# Shaping a nanobody against a DUF695 protein

The target is a DUF695 domain-containing protein from a Hyphomicrobiaceae bacterium. The site of interest spans two helices, their neighboring loops and a bit of strand, mixing greasy side chains with charged ones.

Target sequence: MSTDWTHQLVIQFDDESGTALDDVIEFEDELMELLDGVAEVEGHDTGTGTASIIILTDRPKKLWERLEPIVEEADSKGLQPVAAAFCEIEDDEYEVLWPSDFEGEFSMM

Starting nanobody (VHH, 122 residues): QVQLAESGGGLVQAGGSLRLSCAASGRTYLLLSMGWFRQAPGKERDFVAGIDLFDESIYYADSVKGRFTITRDNYKNTLYLQMDSLKPEDTAVYYCKGGQSPDIFSSKGEVWGQGTLVTVSS

Modelled complex:
């Protein structure tokens, strides 16, 4: 079932209202279908005012390049993406890929 | 949606060359594969060449290896097929295919162009 992926790519959405999670899960399901054979959508995680989709991949930068237009389309429909970041599996030091002017430290907490 | 438009077909003498183009438009970021198929009169549509757009692997049918080269212009979202050393048996309608799977043979999200006729005379 699972493969030995090397990295995780995380797409984080604003959820300060507490009402976005169902929409994030619906988008997660869309990504699961889109990425079948390419990457593994592991699931989602919730933080303080955020919801994040976690995707397992060997090529996080290449994957984000493909996903960025799709995430922008989701934004235009009201799902509020705020960051994309990656790290090695079992690591917690994220490198932010988007937005290019991201300030501060990326956290799923 | 994604649309594909082929061009570059025509009549050529055996041993000659042609370059086919396939322009992709619309939501092209959904495509994970693109390729070329051909159909000779009275025959089934056969694979010619393809590219996995995620890992950039390139595949050729045995009958065209060493003679045909698939390339892509990322800036223009255009796929090319350079056909050299053409033979009469290469005569066919050539179709561009795109899909939403890295596997060019998958039907997931598949789209096809209208086709362009290549005729190779003796």
């Amino acid at each position: 079932m699972s493969t030995d992926w090397t990295h995780q790519l995380v797409i984080q959405f604003d959820d300060e209202s507490g009402t976005a999670l169902d929409d994030v899960i619906e988008f997660e399901d869309e990504l699961m279908e889109l990425l079948d054979g390419v990457a593994e959508v592991e699931g989602h995680d919730t933080g303080t005012g955020t919801a994040s989709i976690i995707i397992l991949t060997d090529r996080p930068k290449k994957l984000w390049e493909r996903l960025e237009p799709i995430v922008e389309e989701a934004d235009s429909k009201g799902l509020q993406p705020v960051a994309a970041a990656f790290c090695e599996i079992e690591d917690d030091e994220y490198e932010v890929l988007w937005p290019s002017d991201f300030e501060g430290e990326f956290s799923m907490m | 949606q994604v649309q594909l438009a082929e061009s570059g077909g025509g009549l050529v003498q055996a041993g000659g060359s042609l370059r086919l183009s396939c322009a992709a438009s619309g939501r092209t970021y959904l495509l994970l594969s693109m390729g070329w198929f051909r159909q000779a009169p009275g025959k089934e549509r056969d694979f010619v060449a393809g590219i996995d757009l995620f890992d950039e692997s390139i595949y050729y049918a045995d009958s065209v290896k060493g003679r045909f080269t698939i390339t892509r212009d990322n800036y223009k979202n255009t796929l090319y097929l350079q056909m050299d050393s053409l033979k009469p048996e290469d005569t066919a309608v050539y179709y561009c295919k795109g899909g939403q799977s890295p596997d060019i043979f998958s039907s997931k999200g598949e789209v096809w162009g209208q086709g362009t006729l290549v005729t190779v005379s003796s």

Every structure and binding verdict here is a prediction drawn from a modeled interface, with nothing measured. Residues are numbered sequentially along each chain, without an antibody numbering scheme.

A script picks the replacements, always in the nanobody, and each candidate is compared with the working design, the strongest predicted binder up to that point. We begin with a nanobody that has no dependable modeled position on the target.

## CDR1, CDR2 and the helical face

Q: Is predicted binding preserved, improved or reduced following L32F in CDR1?

A: Improved. The nanobody now takes a defined pose, with F32 resting against the target's L34, V38 and R66. A broad aromatic ring plausibly covers this largely greasy patch better than leucine can. L32F enters the working design.

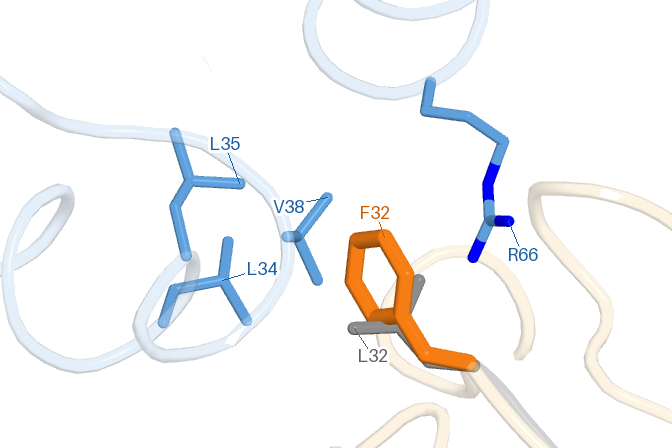
L32F beside target L34, L35, V38 and R66, with the old side chain gray, the new one orange and target residues blue. The close-ups each come from a single predicted structure, whose polar contacts are dashed; the text goes by what most predictions agree on, which may be fewer bonds.

Q: Is the nanobody a worse predicted binder after Y29F+F32G+D103S?

A: Yes, much worse, and its pose becomes uncertain. In CDR1, Y29 loses the hydroxyl suited to its hydrogen bond with target E73, and glycine removes the ring at 32 altogether. D103 in CDR3 has no lasting contact to lose. The CDR1 replacements are the likelier culprits, though neither is isolated.

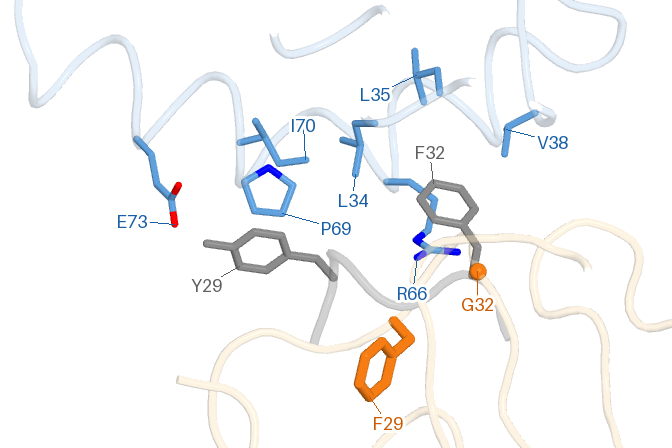
Y29F+F32G laid onto the earlier pose, near target L34, V38, R66 and E73.

Q: True or false: the F54Y candidate is predicted to outperform the working design.

A: False, the two roughly tie. Either ring at this CDR2 position lies against target V38, K62, L63 and R66, although tyrosine gives up a contact with R59. The hydroxyl brings no evident benefit, and F54 stays.

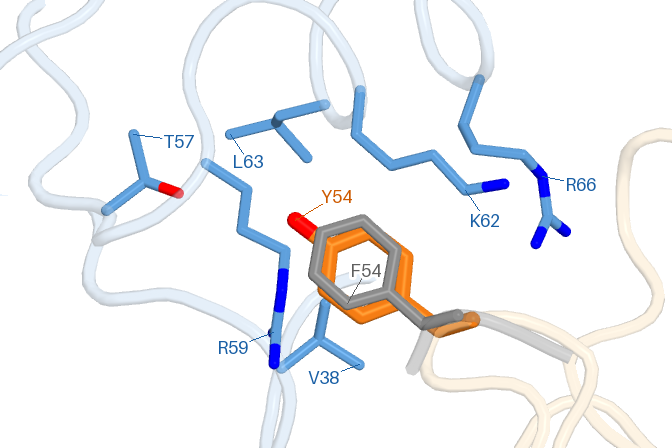
F54Y among target V38, R59, K62, L63 and R66.

Q: Is it true that L30F would leave predicted binding unaffected?

A: Yes, essentially. In CDR1, L30 only grazes target L34, R66 and I70, while phenylalanine sits firmly against L34 and I70. However, the nanobody's R27 ends up near the target's K77, and repulsion between them may offset the gain. The working design is unchanged.

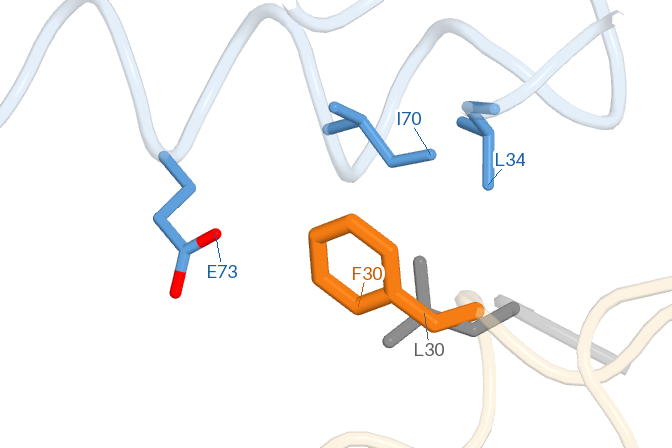
L30F next to target L34, I70 and E73.

Q: Does L30F+F54Y+P102T represent an improvement in predicted binding?

A: Yes, an improvement. F30 again meets target L34 and I70, with R27 still near K77, and Y54 adds a backbone-mediated hydrogen bond with K62. In CDR3, T102 touches target V38 more lightly than proline does.

Since the ring replacements are each neutral alone, freeing the backbone from proline may be what helps, but the effect could also need the combination. All three are carried forward.

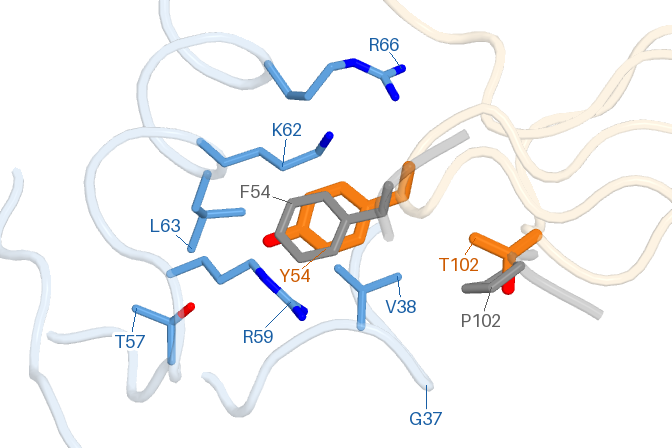
F54Y and P102T with target G37, V38, K62, L63 and R66.

Q: Is L31R+L53I+Y54F expected to bind less well than the working design?

A: Yes, far less well, with no reliable pose. L31 in CDR1 and L53 in CDR2 both hydrogen-bond to target R66 through their backbones. Arginine at 31 puts a positive charge beside that residue, and isoleucine at 53 may strain the loop. Phenylalanine has already been tolerated at 54, making it the least suspect.

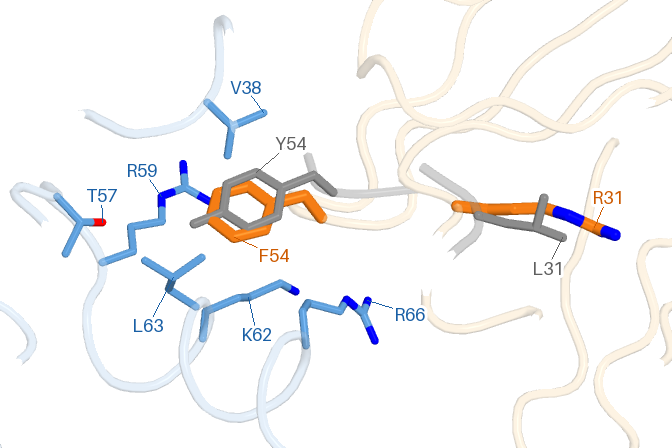
Y54F and L31R near target V38, K62, L63 and R66.

Q: Is predicted binding preserved, improved or reduced following Y29I+F32Y+Y54I?

A: Sharply reduced, and the model cannot settle on a placement. Isoleucines replace the ring at 29, which lies along target P69, I70 and E73, and the ring at 54. F32Y adds a polar hydroxyl by the greasy L34, L35 and V38. Any of these could spoil the fit.

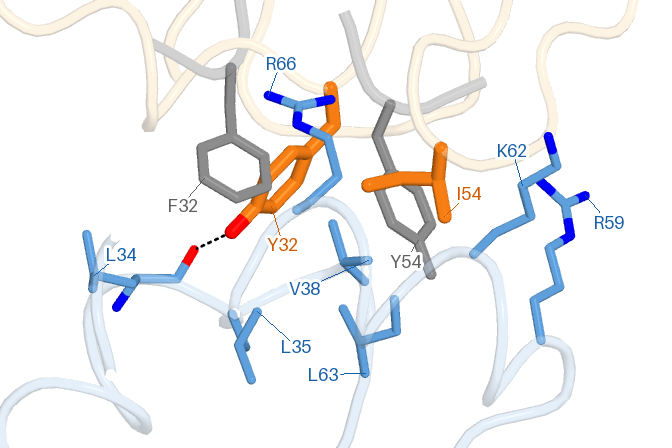
Y54I and F32Y facing target L34, L35, V38, K62, L63 and R66.

## The loops around the target's R66

Q: Is the nanobody a worse predicted binder after L53V?

A: Yes, much worse. The backbone hydrogen bond from position 53 to target R66 fades to a glancing contact. Valine has the same backbone atoms as leucine, so its shorter, branched side chain probably changes how CDR2 sits in this particular design.

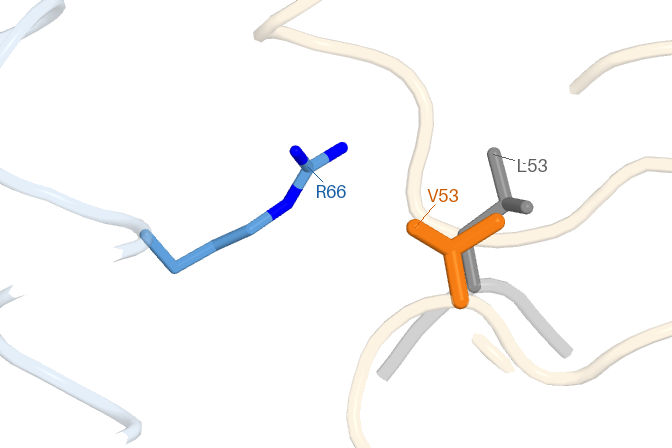
L53V beside target R66.

Q: True or false: Y29E+F30H+E56Q is predicted to outperform the working design.

A: False, it falls far short and has no clear pose. Glutamate at 29 trades a ring for a negative charge near target E73, and histidine is a more polar partner for L34 and I70 than phenylalanine. E56 in CDR2 only brushes target K62, so CDR1 seems the likelier source of trouble.

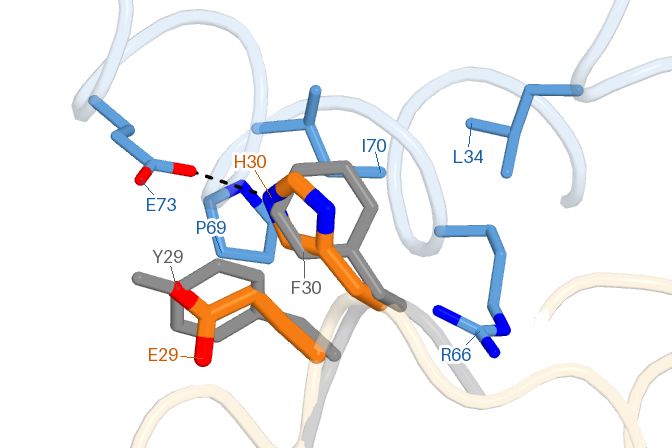
Y29E and F30H near target L34, R66, P69, I70 and E73.

Q: Is it true that L53V+T102S+K108R would leave predicted binding unaffected?

A: No, it drops steeply, and the pose is no longer trustworthy. In CDR3, T102 lightly touches target V38 and K108 hydrogen-bonds to the backbone of target E33. Both receive conservative replacements, but L53V alone is already costly in this design, so we learn little about them.

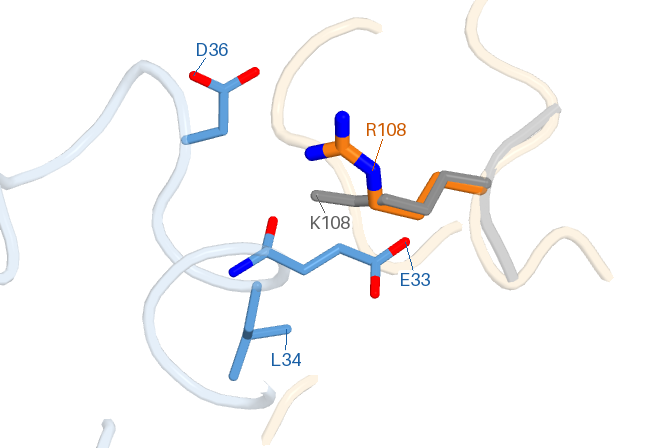
K108R laid onto the earlier pose, by target E33, L34 and D36.

Q: Does L53V+G99A+I104P represent an improvement in predicted binding?

A: Yes, an improvement. This time V53 keeps its backbone hydrogen bond to target R66, and the whole pose shifts. In CDR1, R27 leaves target K77 and forms a salt bridge with E30, while T28 reaches L34. The backbone of F30 takes over Y29's bond to R66, and Y29 lets go of P69.

CDR3 positions 99 and 104 make no sustained target contact before or after. Alanine and proline both restrict the backbone, so they may shape the loop for a pose that accommodates valine at 53. All three join the working design.

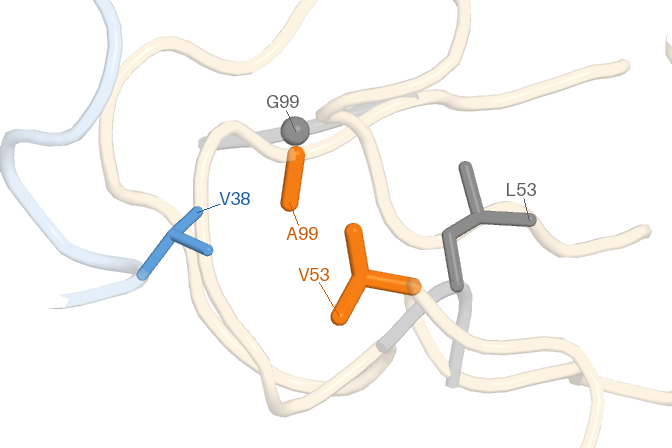
L53V and G99A near target V38, with the old binder laid onto the new pose.

## CDR1, CDR3 and the stretch from L34 to V38

Q: Is T28L+Q100R+T102Q expected to bind less well than the working design?

A: Yes, less well. L28 in CDR1 keeps target L34 and adds I70. In CDR3, R100 preserves the hydrogen bonds to the backbone of E33 and L34, and Q102 adds W5 while retaining V38 and a backbone-to-backbone bond with G37. These contacts do not explain the decline, and the candidate is set aside.

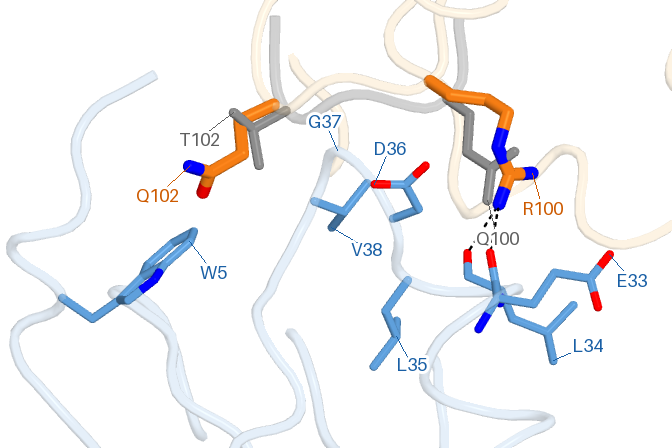
Q100R and T102Q along target W5, E33, L34, G37 and V38.

Q: Is predicted binding preserved, improved or reduced following T28S+L31E+E56Q?

A: Greatly reduced, with no convincing pose. In the shifted arrangement, L31 nestles against target L34, L35 and R66, a mostly greasy spot where burying glutamate is probably expensive. E56Q also removes the charge behind a salt bridge with target R59, and T28S trims a side chain that touches L34. The blame cannot be divided among them.

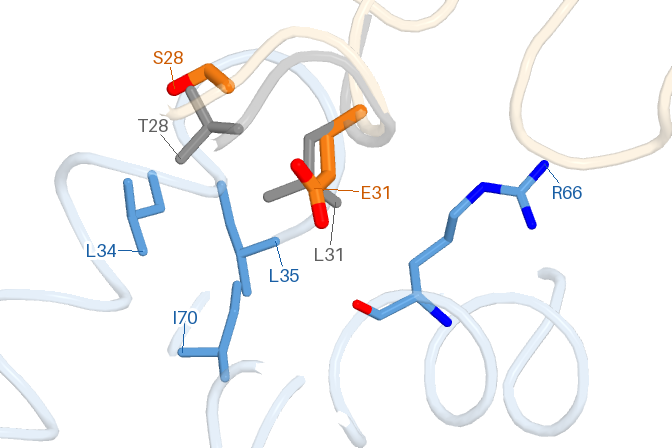
L31E and T28S laid onto the earlier pose, near target L34, L35, R66 and I70.

Q: Is the nanobody a worse predicted binder after L31I?

A: Yes, much worse. Isoleucine loses leucine's snug contact with target L34, L35 and R66, leaving a backbone hydrogen bond to R66. The pose slides toward its older arrangement: R27 leaves target E30 for the vicinity of K77, T28 releases L34, and Y29 replaces F30 in bonding to R66. As the two side chains are isomers, branching next to the backbone is the likely problem.

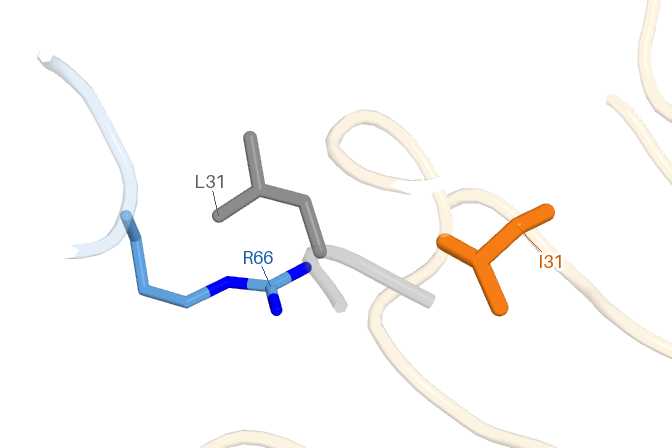
L31I by target R66, with the old binder laid onto the new pose.

Q: True or false: L31F+D55E+S101A is predicted to outperform the working design.

A: False, it underperforms. F31 keeps leucine's partners and extends to target L63 and L67. E55 in CDR2 retains the salt bridge with R66, and A101 in CDR3 skims G37 and V38 just as serine does.

Elsewhere, Q100 gains contact with target D36, but F30 loses I70, Y54 loses R66, and T102 loses its backbone bond with G37. The bulkier ring may be nudging its neighbors away, though it is not tested alone.

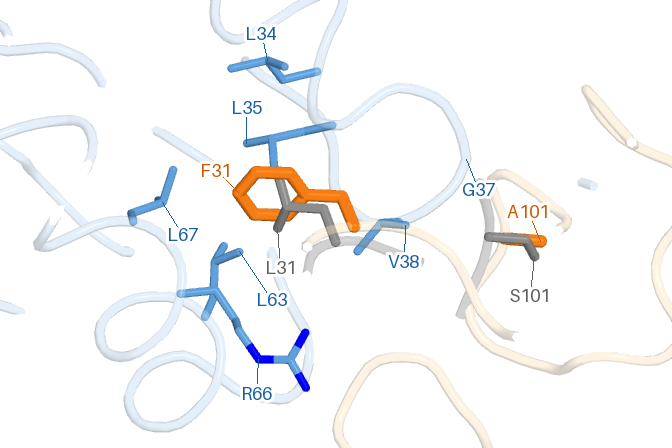
L31F and S101A with target L34, L35, G37, V38, L63, R66 and L67.

Q: Is it true that S101D would leave predicted binding unaffected?

A: No, it falls a long way. Aspartate makes the same faint contact with target G37 and V38, but neighboring T102 loses its backbone bond with G37. A negative charge may be unwelcome by a loop that carries D36. That bond also disappears in the candidate containing S101A, so serine itself may help hold CDR3 in shape.

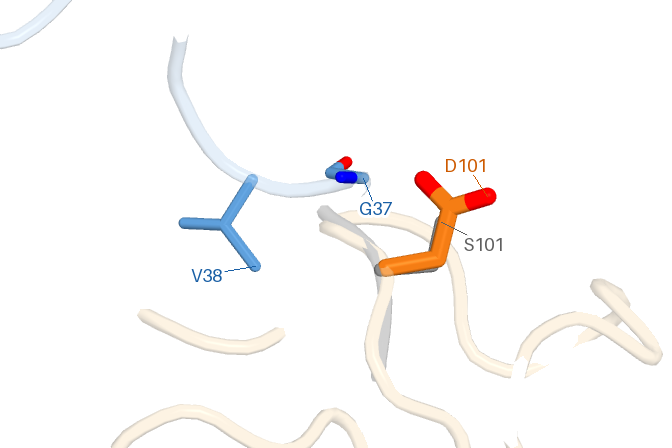
S101D beside target G37 and V38.

## CDR2 and the patch around R59

Q: Does R27T+Y54T+S101E represent an improvement in predicted binding?

A: No, a large regression, and the pose is unresolved. R27T removes the charge that pairs with target E30 and E73. Threonine is too small to cover R59, K62, L63 and R66 as Y54 does, and position 101 again receives an acid. Each could contribute.

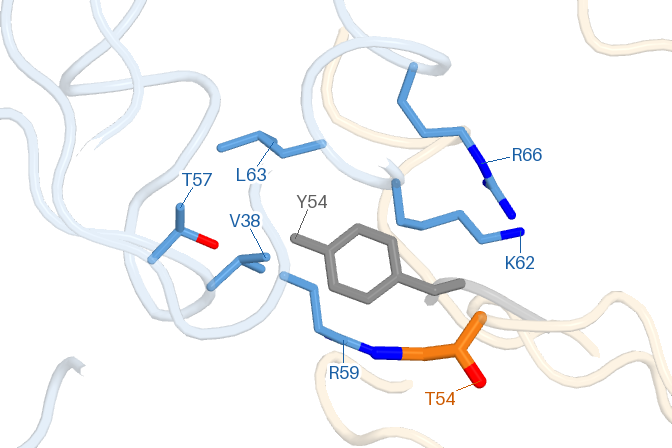
Y54T near target V38, R59, K62, L63 and R66.

Q: Is Y54R expected to bind less well than the working design?

A: Yes, far less well, and this single replacement leaves the nanobody without a credible pose. Tyrosine lies among target R59, K62, L63 and R66, where a neutral ring can lean on the long hydrocarbon stems of the basic residues. Arginine probably suffers both from losing that ring and from being surrounded by positive charge.

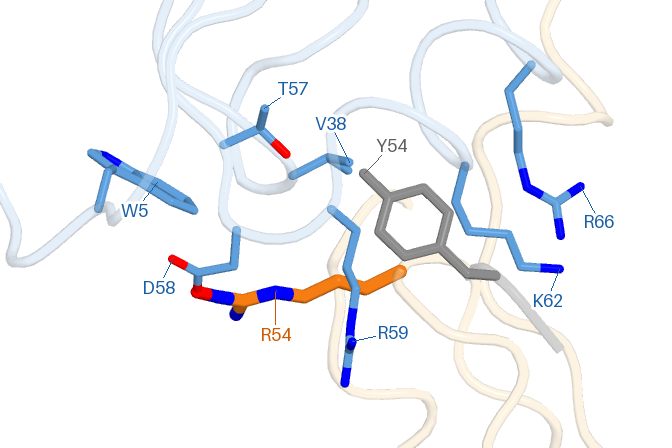
Y54R among target V38, R59, K62 and R66.

Q: Is predicted binding preserved, improved or reduced following S57I?

A: Improved. S57 in CDR2 has no persistent target contact, and isoleucine only just reaches R59. Nearby, the nanobody's D52 gains a salt bridge with R59, while R27 loses its bridge to target E30. Isoleucine may steady the loop or shelter the new charge pair from water. S57I is kept.

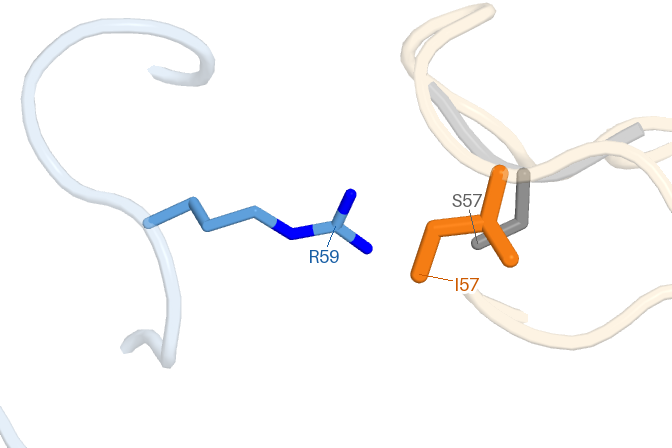
S57I next to target R59.

## The interface as a whole

The best design overall carries L30F+L32F+L53V+F54Y+S57I+G99A+P102T+I104P. It is predicted to bind far better than the start, with a well-defined modeled interface.

Final sequence: QVQLAESGGGLVQAGGSLRLSCAASGRTYFLFSMGWFRQAPGKERDFVAGIDVYDEIIYYADSVKGRFTITRDNYKNTLYLQMDSLKPEDTAVYYCKGAQSTDPFSSKGEVWGQGTLVTVSS

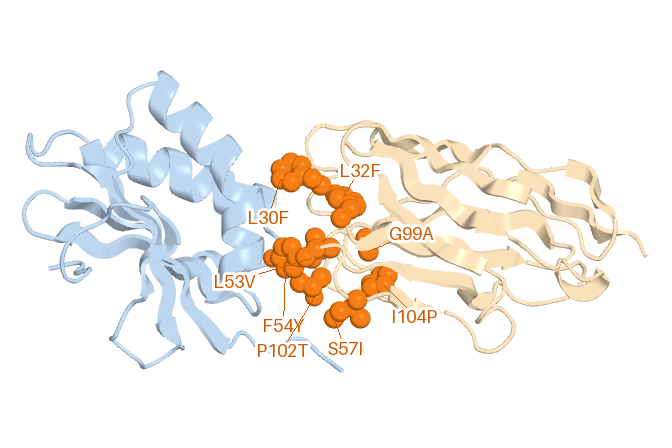
The final complex, with the target pale blue, the binder pale orange and side chains that differ from the start as orange spheres.

The predictions favor greasy CDR1 side chains of the proper shape over the target's L34, L35 and I70. Leucine suits binder position 31, supported by F30 and T28. Phenylalanine at 32 helps establish the early pose, although it is not among the final direct contacts.

Target R66 is the hub, hydrogen-bonding to the backbones of binder F30 and V53 and pairing with D55, despite the like charge of framework R72 nearby. The surrounding basic patch favors a neutral aromatic ring at 54 and acids at 52 and 56 to meet R59, with isoleucine alongside at 57.

The target's stretch from E33 to V38 favors polar CDR3 partners: Q100 for its backbone, T102 for G37, V38 and nearby W5, and K108 for a salt bridge with D36. Small, neutral serine fits at 101.

The predictions disfavor isoleucine at 31, arginine at 54 and aspartate at 101, each costly alone. Less conclusively, they also argue against charge at 31 and against stripping the rings from CDR1. Valine at 53 is favored only in the company of A99 and P104, so those three are best treated as a set.